# Designing a minibinder for an Aeromonas caviae GGDEF domain

The surface covered by this binder lay mainly along one helix of a GGDEF domain-containing protein from Aeromonas caviae. The helix mixed acidic side chains with greasy ones and was flanked by loops and strands that offered aromatic rings and exposed backbone. No binding was measured, so every structure and outcome here is a computational prediction.

Target sequence: KVCSRPDHLTRLPRRDILNQALLREHDYLMILDIDNFKSVNDTHGHGVGDLALVAFANHLKTNIRKGDVAIRWGGEEFIVLFKGMDDDKMMHHSTARLLERPLRIPELPAPITFSAGVTRIRDYLTVAEAVQLADDLLYHVKQHGKRNIAYYQGQTIRLVRDPGDNSAP

Starting sequence of the 86-residue minibinder: SEEVARTVREKLRAIRELDERIRRNGPDPETTYELFSVIVQLLLFVMNNDIRLSPEEREEVHRASEVAYELRQRFREEERRRGRGR

The binder's second helix laid Phe36, Val40, Leu43, Leu44 and Met47 against the target, several of them around the target's Leu133. Its third helix presented Arg58, Arg72 and Arg76 to the target's acids Glu129, Asp135 and Glu77. Each variant was made from the best design so far, the parent, and compared with it. All changes were in the binder.

## 1. Leu43Tyr

With Leu43Tyr, in the second helix, the modelled interface deteriorated sharply. Leucine had rested on the target's Glu129 and Leu133. Tyrosine kept both, reached Leu125 and hydrogen-bonded to Glu129, but the binder's Leu44 lost the target's Leu133, and its Met47 lost Leu125. The larger ring probably disturbed its neighbours' packing, and the parent was retained.

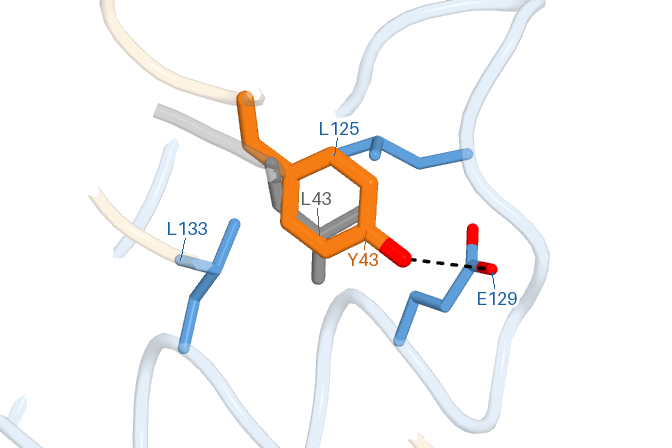
Leu43Tyr beside the target's Leu125, Glu129 and Leu133, with the old side chain in gray, the new one in orange and target residues in blue. Only one of the repeated predictions is pictured each time, with dashes for its possible hydrogen bonds; only those that persist from model to model count as bonds in the text.

## 2. Gln41Phe, Ser65Val and Arg80Gln

Together, Gln41Phe, Ser65Val and Arg80Gln left predicted affinity about level. Phe41 leaned on the target's Gln155, which glutamine had only grazed. In the third helix, Val65 traded serine's hydrogen bonds to the target's Gln132 for packing against Ala128, Glu129 and Gln132, while Gln80 made no lasting contact. The binder's Arg52 gained a salt bridge and its Arg72 lost one. Gains and losses may have cancelled, and nothing was carried forward.

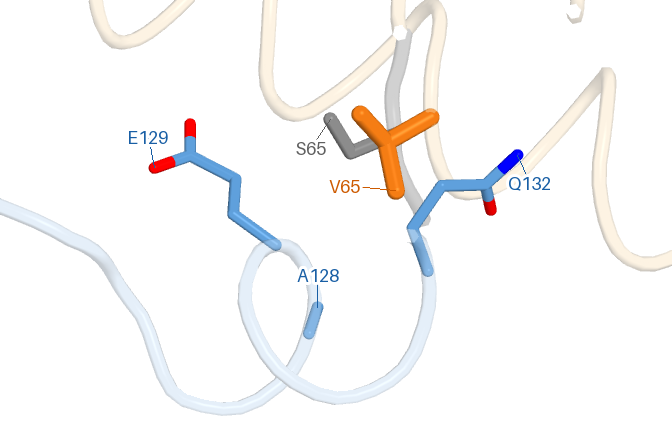
Ser65Val with the target's Ala128, Glu129 and Gln132.

## 3. Leu44Phe

Leu44Phe scored far below the parent. Leucine had sat against the target's Leu133 and Tyr152, but the phenylalanine variant could not be placed reliably, so its contacts are unknown. A rigid ring may have been too bulky for that space. Leucine stayed.

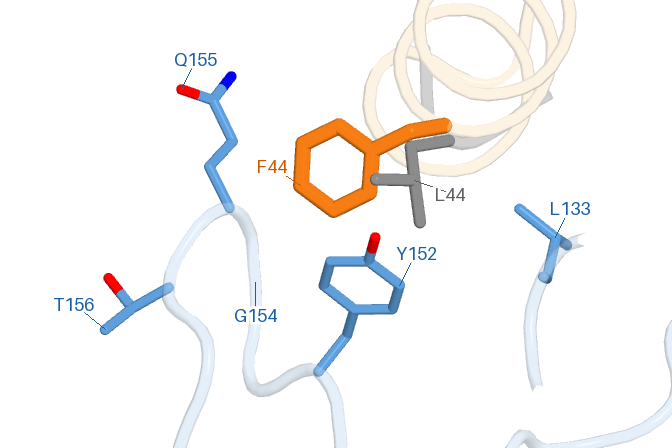
Leu44Phe near the target's Leu133, Tyr152, Gly154, Gln155 and Thr156.

## 4. Val40Asn, Ser65Ala and Gly85Trp

Predicted affinity increased with Val40Asn, Ser65Ala and Gly85Trp. Val40, in the second helix, had lain against the target's Asp136, a poor partner for a greasy side chain. Asparagine instead hydrogen-bonded to the target's Gln132 and packed against Gln132 and Leu133. Ala65 gave up serine's bonds to Gln132, and Trp85, in the tail, had no consistent contact.

Asn40 may have taken over as the polar partner of Gln132, although no change could be credited alone. All three entered the new parent.

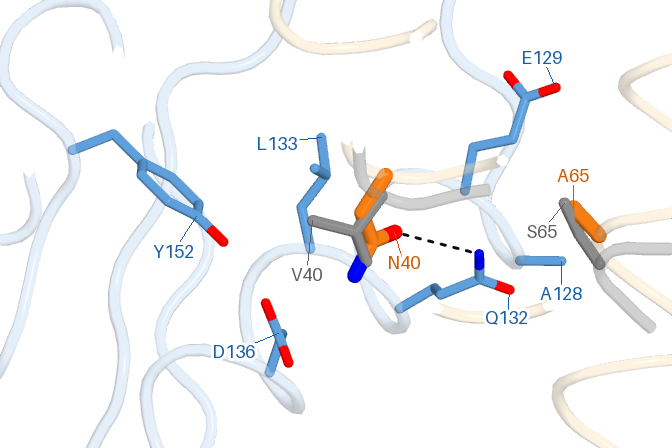
Val40Asn and Ser65Ala with the target's Ala128, Glu129, Gln132, Leu133, Asp136 and Tyr152.

## 5. Leu43His

Leu43His decreased predicted affinity and was dropped. Like tyrosine, histidine added a contact with the target's Leu125 and a hydrogen bond to Glu129. Meanwhile the binder's Arg58 lost its salt bridge to Glu129, Asn40 its hydrogen bond to the target's Gln132, and Met47 its hold on Leu125. Again, a polar ring seemed to cost its neighbours more than it contributed.

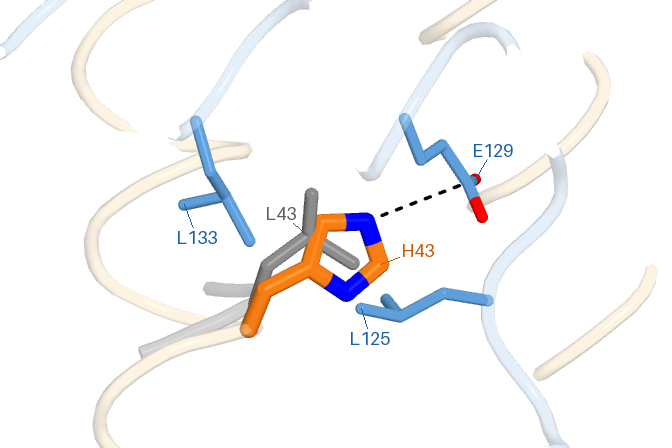
Leu43His among the target's Leu125, Glu129 and Leu133.

## 6. Glu66Met

The modelled interface deteriorated with Glu66Met, so glutamate remained. This third-helix residue had only brushed the target's Ala128, and methionine found no stable partner. So small a difference in contacts does not explain the result.

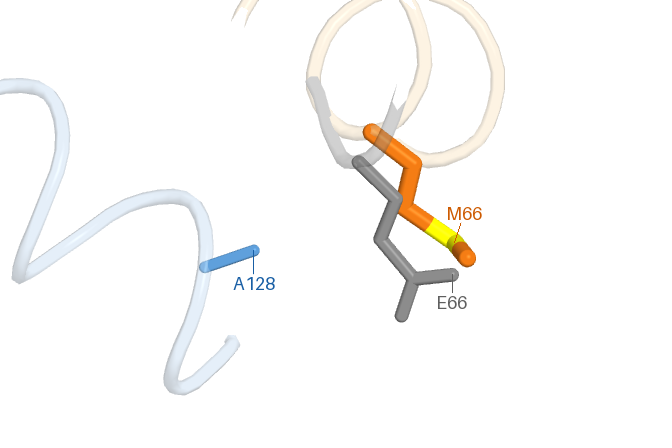
Glu66Met and the target's Ala128.

## 7. Met47Gln, Gln73Ala and Trp85Arg

The variant carrying Met47Gln, Gln73Ala and Trp85Arg scored below the parent and was set aside. Met47, late in the second helix, had packed against the target's loop residues Arg122, Tyr124 and Leu125. Glutamine added a backbone hydrogen bond with Tyr124 but packed only on Arg122. The binder's Leu43 and Leu44 also lost the target's Leu133, and Asn40 lost its bond to Gln132.

Neither Ala73 nor Arg85 held a target contact. Weaker hydrophobic packing around position 47 is a plausible cause, though that change was not tested alone.

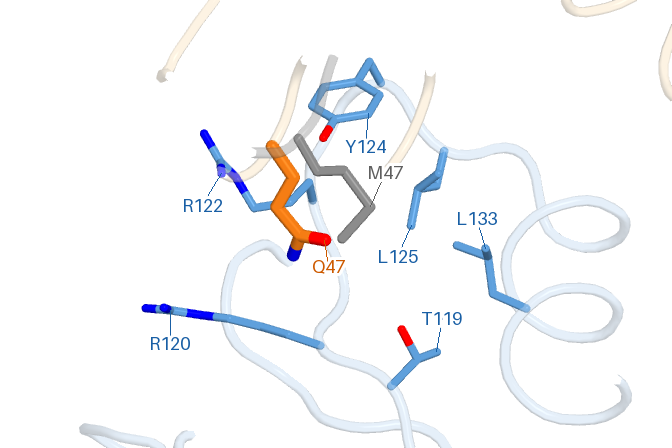
Met47Gln with the target's Thr119, Arg120, Arg122, Tyr124, Leu125 and Leu133.

## 8. Leu43Met, Arg52Gln and Arg58His

Leu43Met, Arg52Gln and Arg58His lowered predicted affinity. Methionine kept leucine's partners, but Gln52, in a binder loop, gave up a salt bridge to the target's Asp123. His58 preserved the hydrogen bond to the backbone of the target's Tyr124 while losing the bridge to Glu129. Removing positive charge opposite these acids may have outweighed a new bond from the binder's His62 to the target's Thr126. The parent stood.

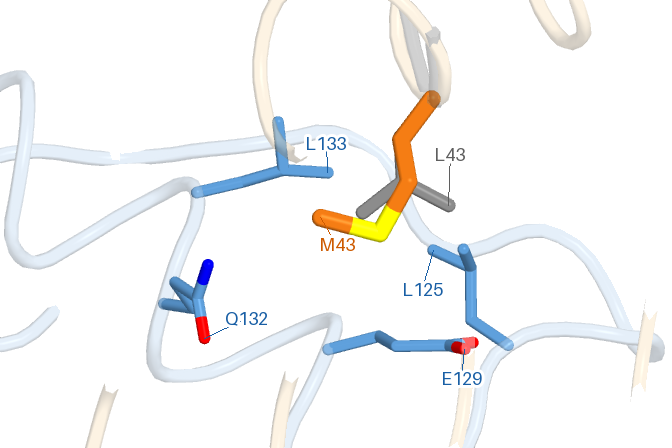
Leu43Met beside the target's Leu125, Glu129, Gln132 and Leu133.

## 9. Ala68Ser

Ala68Ser scored about the same as the parent and was not adopted. Alanine, in the third helix, had scarcely reached the target's Gln132, whereas serine hydrogen-bonded to it. A hydroxyl must shed water to make such a bond, which can leave little net benefit.

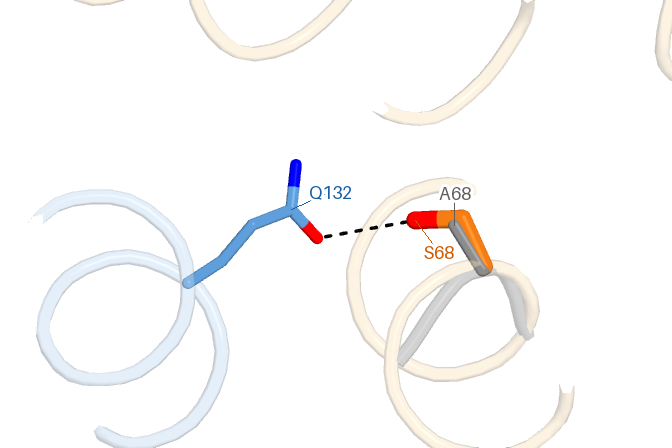
Ala68Ser next to the target's Gln132.

## 10. Val46Leu, Ala65Asn and Gln73Tyr

Predicted affinity fell steeply with Val46Leu, Ala65Asn and Gln73Tyr. Leu46 gained a backbone hydrogen bond with the target's Tyr124 and Asn65 bonded to Gln132, while Tyr73 had no steady partner. The binder's His62 lost its packing on the target's Thr126. Larger side chains may have shifted the helices, but the contacts single out no cause. None of the changes was kept.

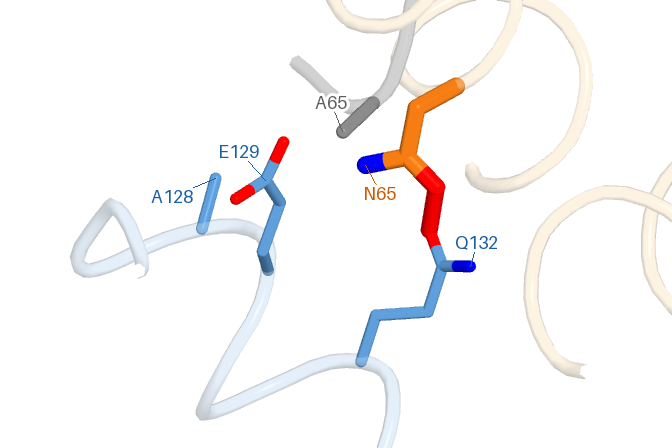
Ala65Asn with the target's Ala128, Glu129 and Gln132.

## 11. Tyr69Leu

Tyr69Leu improved the modelled interface and became part of the parent. Tyrosine, in the third helix, had hydrogen-bonded to the target's Trp73 and packed on Val131. Leucine gave up the bond and settled against both Ala128 and Val131, small nonpolar residues that probably suited a compact aliphatic partner. Further along, the binder's Arg80 gained packing against the target's Glu76 and Glu77, and Trp85 hydrogen-bonded to the target's Asp33.

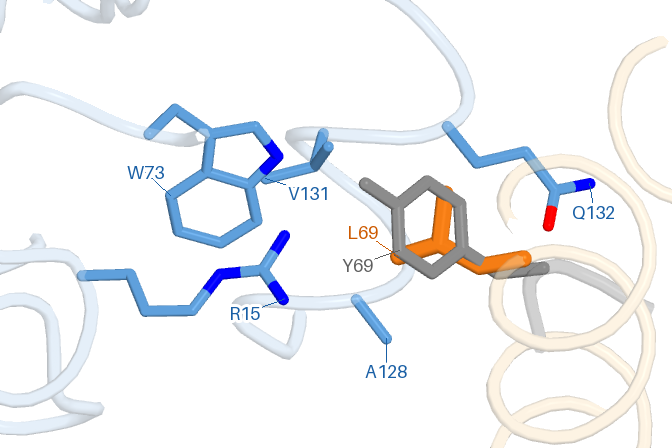
Tyr69Leu with the target's Arg15, Trp73, Ala128, Val131 and Gln132.

## 12. Leu69Ile, Gln73Leu and Arg80Phe

With Leu69Ile, Gln73Leu and Arg80Phe, the variant scored far below its parent and was discarded. Isoleucine kept the target's Val131 but lost Ala128, while Leu73 packed against the target's Arg15 and Trp73. Arg80 had formed salt bridges with the target's Asp33, Glu76 and Glu77; phenylalanine lay against Phe37 and Gly75 instead. The binder's tail also lost contacts. Losing the charge at this acidic cluster is a likely contributor, though its share is unknown.

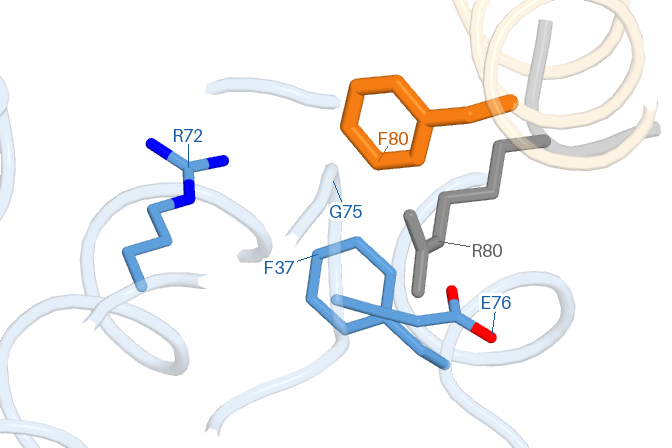
Arg80Phe with the target's Phe37, Arg72, Gly75 and Glu76, the old binder overlaid on the new pose.

## 13. Asn48Tyr

Asn48Tyr, at the end of the second helix, decreased predicted affinity. Asparagine had hydrogen-bonded to the backbone of the target's Gly154. Tyrosine packed on Gly154 and Gln155 without that bond, and the binder's Met47 slipped off the target's Leu125. The exposed backbone apparently favored a small polar partner, so asparagine stayed.

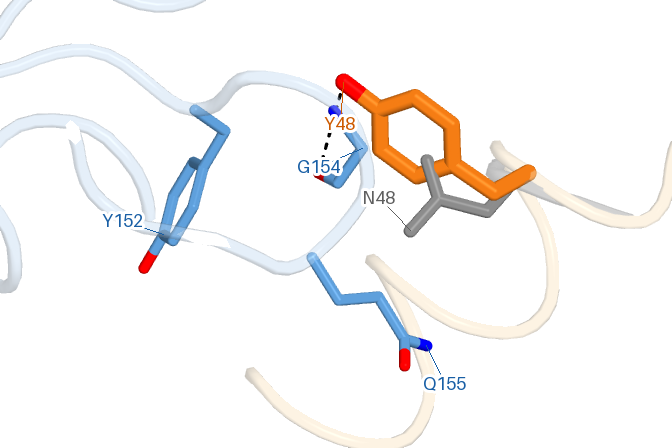
Asn48Tyr near the target's Tyr152, Gly154 and Gln155.

## 14. Gln73Met

Gln73Met scored above the parent and replaced it. Glutamine, in the third helix, had made glancing contact with the target's Arg15 and Trp73, and methionine was just as peripheral, skimming Trp73, Glu77 and Asp135. Methionine generally sits well in helices, but the contacts offer no clear reason for the gain.

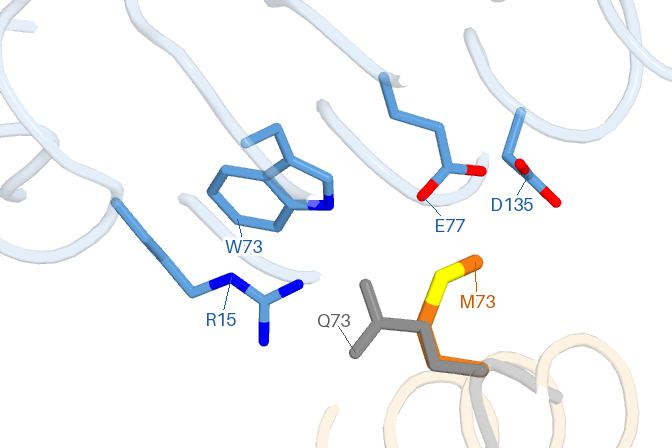
Gln73Met with the target's Arg15, Trp73, Glu77 and Asp135.

## 15. Arg72Asn

The modelled interface deteriorated badly with Arg72Asn, and arginine was retained. Its salt bridge from the third helix to the target's Asp135 became a hydrogen bond from a shorter, neutral side chain. The binder's Arg80, Trp85 and Arg86 also lost contacts, suggesting that the charge pair had helped anchor this end of the binder.

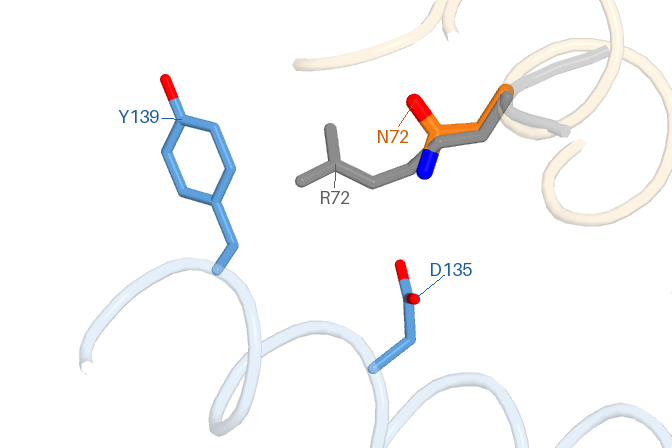
Arg72Asn opposite the target's Asp135 and Tyr139.

## 16. Asp19Leu, Phe36Lys and Arg72Asn

Combining Asp19Leu, Phe36Lys and Arg72Asn left predicted affinity essentially unchanged. Position 19, in the first helix, stayed clear of the target, and Asn72 again hydrogen-bonded to the target's Asp135. Phe36 had packed on the target's Gln132, Asp135 and Asp136; lysine kept the Gln132 packing and formed a salt bridge to Asp135.

The accompanying changes thus offset the large cost of Arg72Asn alone. Lys36 probably supplied the missing charge, although a role for Leu19 cannot be excluded. The parent was kept.

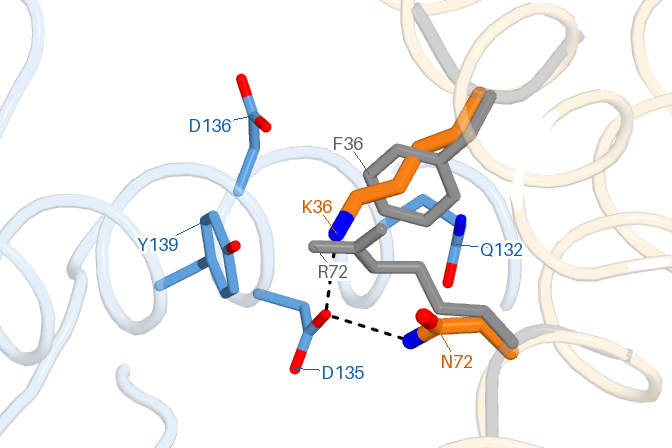
Phe36Lys and Arg72Asn with the target's Gln132, Asp135, Asp136 and Tyr139.

## The final design

The best design came from variant 14 and carried Val40Asn, Ser65Ala, Tyr69Leu, Gln73Met and Gly85Trp. It scored far above the starting binder, with a confidently predicted interface in which Trp85 lay against the target's Asp33, Leu138, Tyr139 and Lys142.

Final sequence: SEEVARTVREKLRAIRELDERIRRNGPDPETTYELFSVINQLLLFVMNNDIRLSPEEREEVHRAAEVALELRMRFREEERRRGRWR

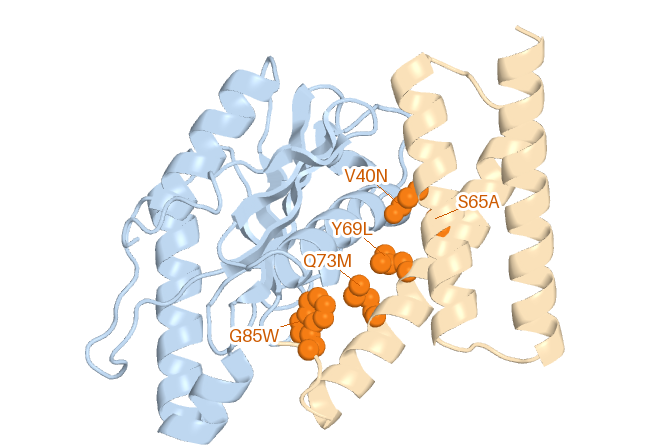
The final complex, with the target in pale blue, the binder in pale orange and side chains that differ from the start as orange spheres.

## What this target wants

The predictions favored aliphatic side chains on the target's nonpolar patches: binder leucines at 43 and 44 around Leu133, and at 69 against Ala128 and Val131. Methionine at 47 appeared to suit the target's Tyr124 and Leu125, though that evidence came from combined changes.

Around this core, they favored positive charge facing the target's acids. The clearest case was Asp135, served by the binder's Arg72 or possibly by a lysine at 36. Grouped changes also supported the binder's Arg58 opposite Glu129, and its Arg80 opposite Asp33, Glu76 and Glu77. The binder's Asn48 suited the backbone of the target's Gly154, and Met73 helped for unclear reasons. Asn40, Ala65 and Trp85 were favored only as a set.

The models argued against rings at binder positions 43, 44 and 48, methionine at 66, and leaving the target's Asp135 without a positive partner. An extra hydrogen bond was no guarantee of higher predicted affinity, especially when neighbouring residues lost their packing.